# Nanobody substitutions against molybdenum cofactor biosynthesis protein B

The target is molybdenum cofactor biosynthesis protein B from Companilactobacillus.

Target sequence: MIDFGIITVSDTRTEVTDKSGQYIQTAMTEAGNNFVKKYIVKDDAQQITDAYNQLLTTSCKLILVNGGTGIARRDVTIDTLEPKFIKVIPGFGEYFRRISVDDIGLKALVSGAAAGITDSDQICYLLPGSTNACKTALEQIILPDLEHLIKEITK

Starting nanobody, numbered sequentially along the chain: QVQLQESGGGSVQAGGSLTLSCAASGYSFTIYWMGWFRQAPGKENEGVAAIFVDTGETTYADSVKGRFTISRDNAKDTVYLRMNSLKPEDTAIYYCASEIKPEGLRSPRVYWGQGTQVTVSS

The two are predicted to dock like this:
Amino acid sequence: MIDFGIITVSDTRTEVTDKSGQYIQTAMTEAGNNFVKKYIVKDDAQQITDAYNQLLTTSCKLILVNGGTGIARRDVTIDTLEPKFIKVIPGFGEYFRRISVDDIGLKALVSGAAAGITDSDQICYLLPGSTNACKTALEQIILPDLEHLIKEITK
Amino acid sequence: QVQLQESGGGSVQAGGSLTLSCAASGYSFTIYWMGWFRQAPGKENEGVAAIFVDTGETTYADSVKGRFTISRDNAKDTVYLRMNSLKPEDTAIYYCASEIKPEGLRSPRVYWGQGTQVTVSS
């Protein structure tokens, strides 16, 4: 059982239309974890940073960010947040892309994803905005390893 | 700075064969996968084939399975796409792509070649 927060990065989604954020919250709470806070922010570096900084001050051990990870000019999530991590979790992005090939084919290999540790010793995942991508990441990577990763970062 | 350079494109009659190659070059880097994407006139970029460096596992688009073979020479950081039984619908610019982590960066990035034209006449 851990506390978690969500950041949805989108120029267009609202609380009602944020299916990926809604999925993440439901999947995590059904797994026995405690939802703390969700932010919906624009594809804007300052707004992303502000939401990230708010979650640094919470009881969250896990921050799940979705959206803004593509190759378009407005996709700034990874460029904004990855430099702020005290450690990058190696292998997450390439493993996510590898398993996504089974689902959406070769275009998965150019999708953005990353993970790291925050200044507050939280695990932060940066995921694509689609609900299908979030489901792949949570069900096949994040949830299966969560207990072990939390033990590693808390001793 | 990491670069990808394709070669081997050209024109061929339907039913013919071509082999593309792509070499990665640069100072001190790690390759995670190498592959090919293609773009036909007026169409979106689509994946063709990829090979994962650590396992050698390969994957193909359904449209090319059984006709195309991807392989890699680890010693040369070079990937090959052998294209057999070519069809007019295979006509496209073929781009090499690879996920590469240069020394000094925290995370790997996807790099693209400049592309090589393949034309298949009916």

Every structure and outcome here is a computed prediction, not a laboratory measurement.

## 1. F52S/R106M

Problem: How does the starting binder respond to F52S/R106M?

Solution: Predicted binding is greatly reduced. Originally, binder Phe52 in CDR2 rests against target Arg98 and Leu109, while Arg106 in CDR3 hydrogen-bonds to the backbone of target Glu82, Pro83 and Phe85. Serine lacks the ring and methionine the hydrogen-bond donors. Either could matter, as the variant cannot be placed reliably.

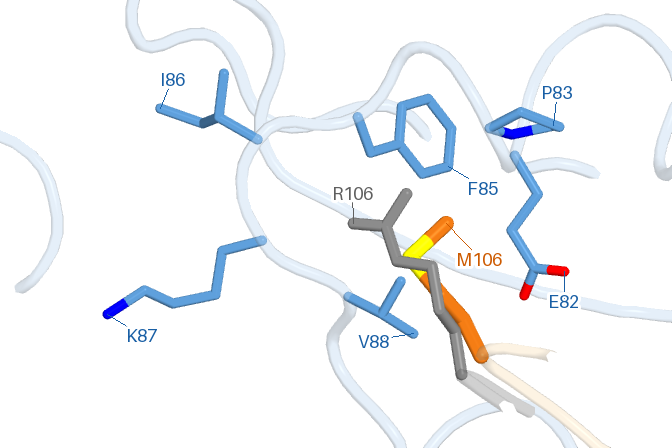
R106M near target Glu82, Pro83 and Phe85, with the old side chain gray, the new one orange and target residues blue. Throughout, dashed lines are the polar contacts of just the one model drawn; the discussion ignores those that don't recur across predictions.

## 2. T55D/S107T

Problem: What follows from T55D/S107T?

Solution: A predicted gain makes this the baseline. In CDR2, Thr55 only grazes target Arg98, whereas Asp55 forms a salt bridge with it. Thr107 keeps serine's hydrogen bond to target Glu82 and, with its extra methyl group, packs against Glu82 and Val88. Both substitutions plausibly help.

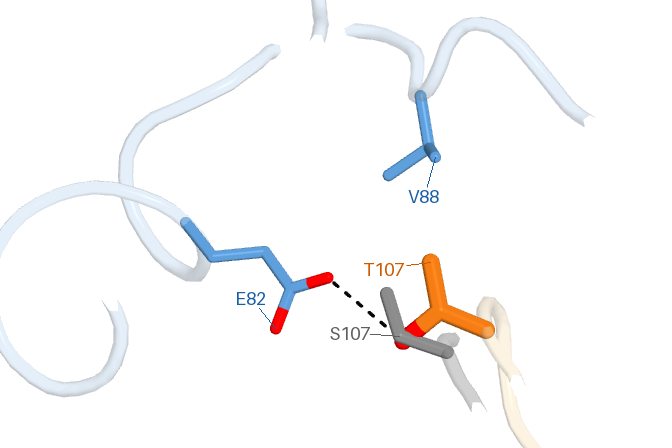
S107T beside target Glu82 and Val88.

## 3. S28T/Y32E/E99R

Problem: How does S28T/Y32E/E99R compare with the baseline?

Solution: It comes out ahead in the prediction and is carried forward. In CDR3, Arg99 gives up glutamate's salt bridge to target Arg97 but hydrogen-bonds to the backbone of target Leu109, Val110 and Ser111. Carbonyls at this helix end suit a positive donor. In CDR1, Glu32 lies against target Glu94, as tyrosine did, and takes over the bridge to Arg97. These bonds apparently outweigh the like charges nearby. Position 28 makes no lasting contact.

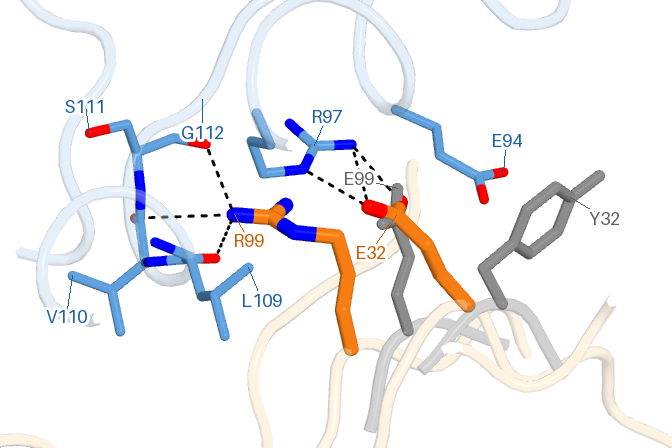
E99R and Y32E with target Glu94, Arg97 and Leu109 through Gly112.

## 4. E32D/D54M/V110S

Problem: What does E32D/D54M/V110S do?

Solution: The calculation strongly disfavors it. Asp32 retains the bridge to target Arg97, but Met54 replaces a salt bridge to target Arg98 with packing, and binder Glu57 loses its bridge there too. Binder Ser110 abandons valine's hydrophobic contact with target Val110. Lost charge pairing and lost nonpolar contact may share the blame.

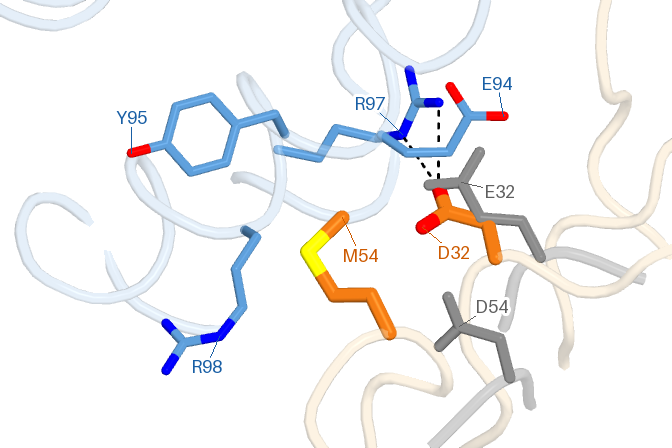
E32D and D54M near target Glu94, Arg97 and Arg98.

## 5. F52P/R106E

Problem: Where does F52P/R106E leave the design?

Solution: Far behind in the prediction, with no dependable binding geometry. Proline removes the ring covering target Leu109 and may distort CDR2. Glutamate cannot donate arginine's hydrogen bonds and would probably repel target Glu82. Positions 52 and 106 again change together, so their effects remain entangled.

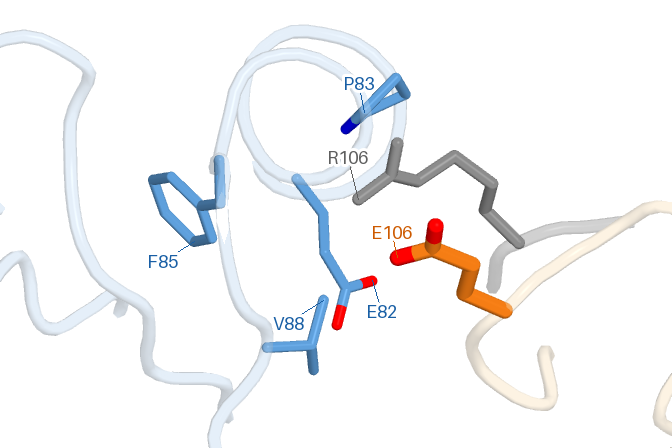
R106E near target Glu82, Pro83, Phe85 and Val88.

## 6. W33K/T107D

Problem: What is the effect of W33K/T107D?

Solution: Predicted binding is reduced. Lys33 in CDR1 still touches target Leu109 but loses tryptophan's hydrogen bond to its backbone. Asp107 sets a negative charge beside target Glu82, where threonine offered a hydrogen bond, which is probably an added cost.

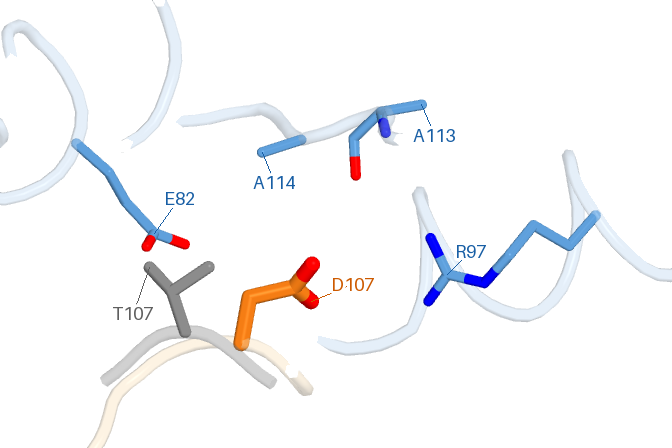
T107D near target Glu82 and Arg97, with the baseline binder overlaid on the variant's pose.

## 7. E32Y/D55T/R99L

Problem: How does E32Y/D55T/R99L fare?

Solution: It gives a large predicted loss. Tyr32 and Thr55 surrender the salt bridges to target Arg97 and Arg98, and Leu99 cannot make arginine's backbone hydrogen bonds. Removing like-charge neighbors apparently does not compensate.

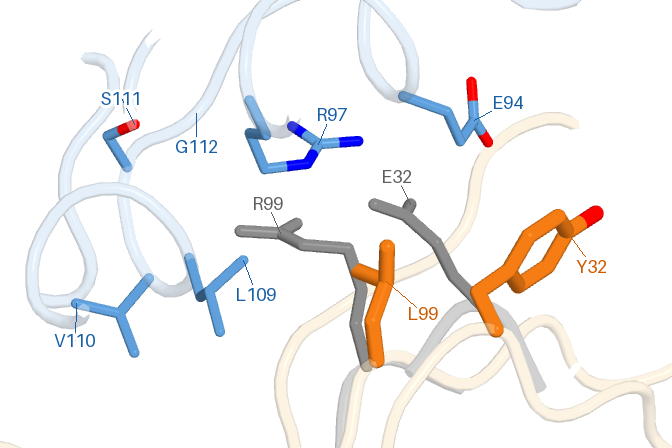
R99L and E32Y with target Glu94, Arg97 and Leu109 through Gly112.

## 8. T107I/V110H

Problem: What happens with T107I/V110H?

Solution: Predicted binding is essentially unchanged, and the baseline stays. Ile107 trades a hydrogen bond to target Glu82 for packing, while binder Arg106 gains a salt bridge to that glutamate. His110 keeps valine's contact with target Val110 and also reaches target Ile71. The changes may offset one another.

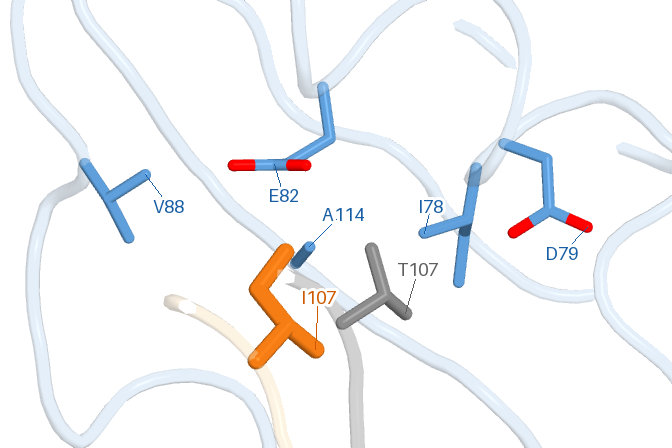
T107I near target Ile78, Glu82 and Val88.

## 9. E57T/K101L/P102T

Problem: What does the calculation make of E57T/K101L/P102T?

Solution: It favors this variant, which becomes the baseline. The contacts do not readily explain why: Thr57 loses glutamate's salt bridge to target Arg98, and CDR3 positions 101 and 102 have no persistent contact before or after. Binder Arg106 now packs against target Glu82 and Val88 instead of Pro83, so the loop may be settling differently.

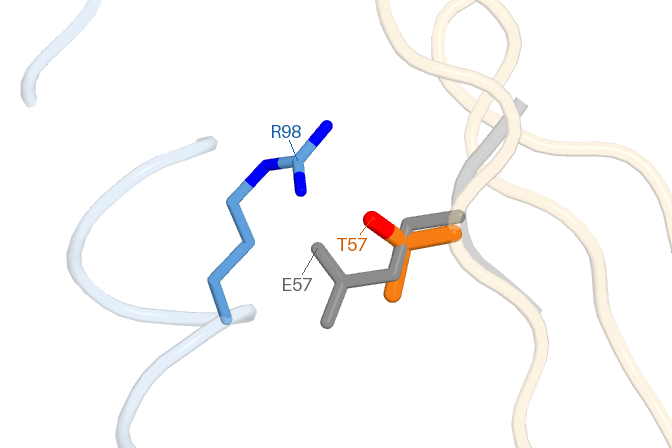
E57T beside target Arg98.

## 10. R106K/V110W

Problem: How does R106K/V110W affect the design?

Solution: Predicted binding falls sharply. Lysine keeps the charge but none of Arg106's contacts around target Glu82, suggesting that the guanidinium group matters. Trp110 touches much more than valine did and hydrogen-bonds to the backbone of target Leu109, but binder Arg99 loses its own backbone bonds there, perhaps through crowding.

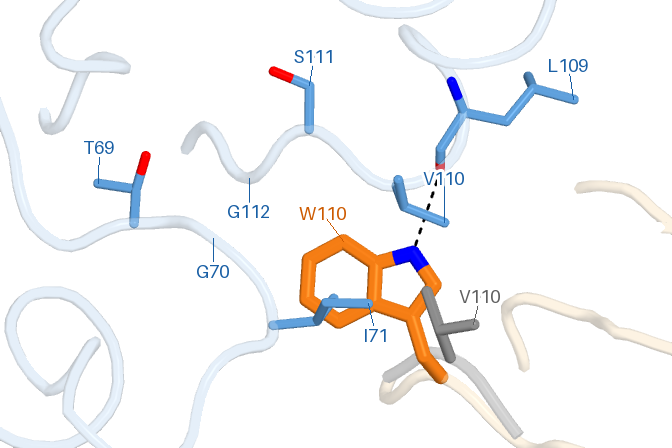
V110W among target Ile71 and Leu109 through Gly112.

## 11. W33D/R99F/T107S

Problem: What results from W33D/R99F/T107S?

Solution: A large predicted loss, with the binder's placement uncertain. The side chains of Asp33 and Phe99 cannot donate the hydrogen bonds that tryptophan and arginine direct at the backbone around target Leu109, a likely cause. Ser107 also removes a methyl group near target Glu82.

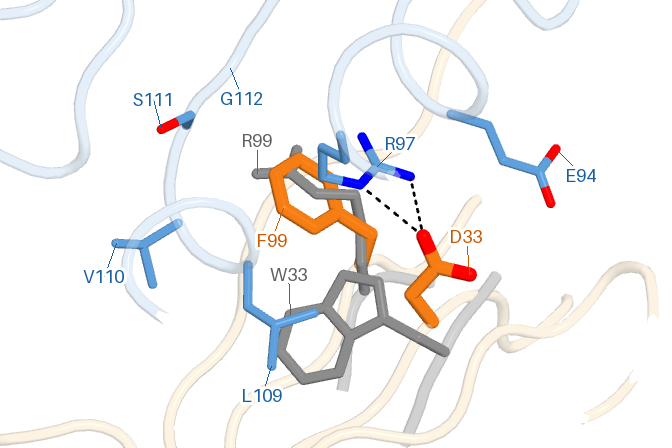
R99F and W33D near target Arg97 and Leu109 through Gly112.

## 12. R99K/V110K

Problem: How does R99K/V110K measure up?

Solution: It comes out well behind in the prediction. Lys99 still lies against the like-charged target Arg97, but without arginine's backbone hydrogen bonds. Lys110 packs against target Ile71 and Val110, bringing a charge to nonpolar surroundings. Positive charge alone seems insufficient at position 99.

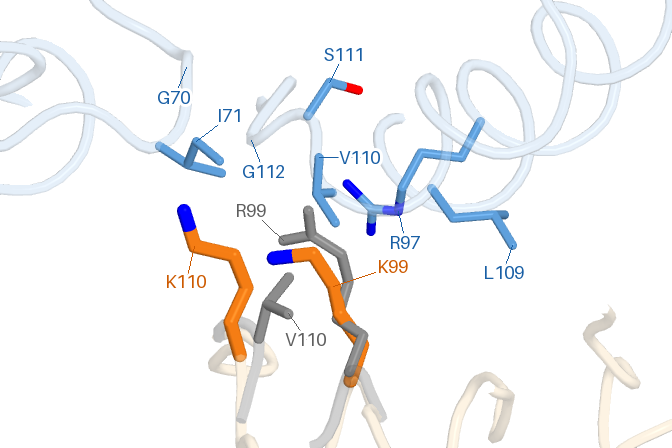
R99K and V110K near target Ile71, Arg97 and Val110.

## 13. D55T/R99L

Problem: What about D55T/R99L?

Solution: Predicted binding is reduced. Thr55 drops the bridge to target Arg98, and Leu99 keeps the packing against target Arg97 but no backbone bonds. The loss is milder than in variant 7, which also carried E32Y. That suggests Glu32 helps, although the baselines differ.

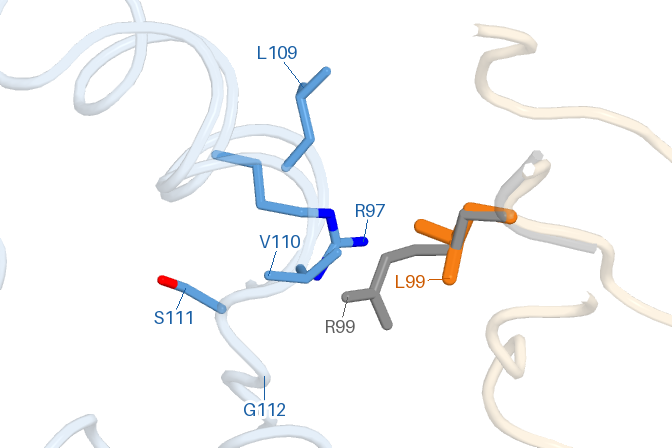
R99L near target Arg97 and Leu109 through Gly112.

## 14. D54F/T107S/P108I

Problem: Where does D54F/T107S/P108I stand?

Solution: It is heavily disfavored by the calculation. Phe54 removes a negative charge near target Glu94 but scarcely touches it. Ser107 loses threonine's packing against target Glu82, and binder Arg106 loses its packing and backbone bond there. Position 108 only brushes target Arg97 either way, so replacing proline may act indirectly by loosening CDR3.

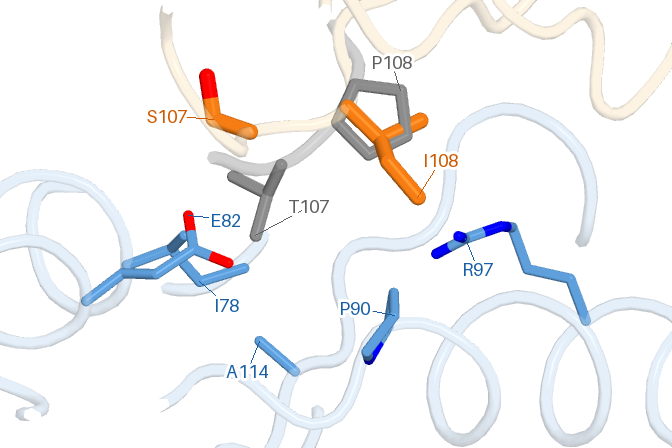
T107S and P108I near target Glu82 and Arg97.

## 15. R99E/R106G

Problem: What comes of R99E/R106G?

Solution: Predicted binding drops steeply, and the binder adopts another pose. Gly106 has no side chain to hold target Glu82, while Glu99 leaves the helix end to pair with target Thr12 and Arg13. Without either arginine, the original site apparently loses its hold.

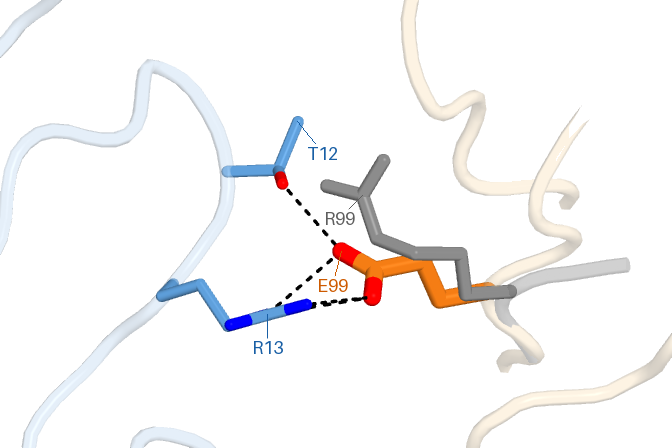
R99E near target Thr12 and Arg13, with the baseline binder overlaid on the variant's pose.

## 16. E32Y/R99L/T107S

Problem: How does E32Y/R99L/T107S perform?

Solution: The predicted loss is large. Tyr32 forfeits the bridge to target Arg97, and both Leu99 and binder Trp33 lack the baseline's hydrogen bonds to the target backbone. Ser107 hydrogen-bonds to target Glu82, apparently too little to compensate.

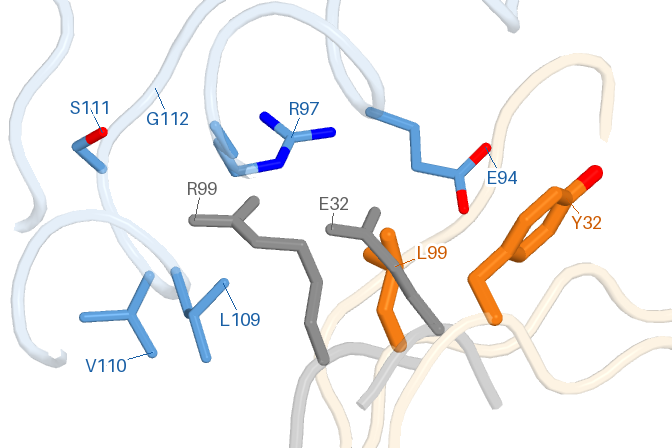
R99L and E32Y with target Glu94, Arg97 and Leu109 through Gly112.

## What the target asks of a binder

Variant 9 is the best overall, with a confidently modelled interface and a large predicted gain over the start. It carries S28T/Y32E/T55D/E57T/E99R/K101L/P102T/S107T.

Final sequence: QVQLQESGGGSVQAGGSLTLSCAASGYTFTIEWMGWFRQAPGKENEGVAAIFVDDGTTTYADSVKGRFTISRDNAKDTVYLRMNSLKPEDTAIYYCASRILTEGLRTPRVYWGQGTQVTVSS

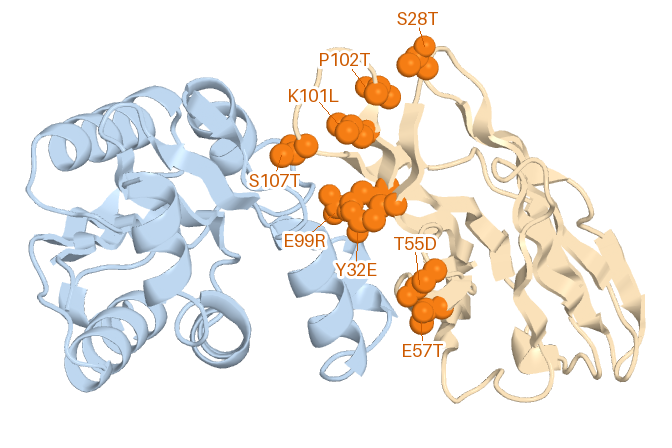
The final complex, with the target pale blue, the binder pale orange and side chains that differ from the start as orange spheres.

Substitutions were always made in groups, so individual roles are inferred. The predictions favor arginine at binder positions 99 and 106: one bonds to the backbone of target Leu109 through Ser111, the other to Glu82 and the Phe85 backbone. They also favor acidic residues at binder positions 32 and 55, facing target Arg97 and Arg98.

The target's nonpolar patch of Val101, Leu106, Leu109 and Val110 is covered by binder Trp33, Phe37, Phe52, Thr59 and Trp112, mostly aromatic side chains. Threonine suits binder position 107, and valine or histidine appears acceptable at 110.

The calculations disfavor variants that replace either arginine, even with lysine, remove the rings at 33 or 52, put an acid at 106 or 107 beside target Glu82, or place serine, lysine or tryptophan at binder position 110.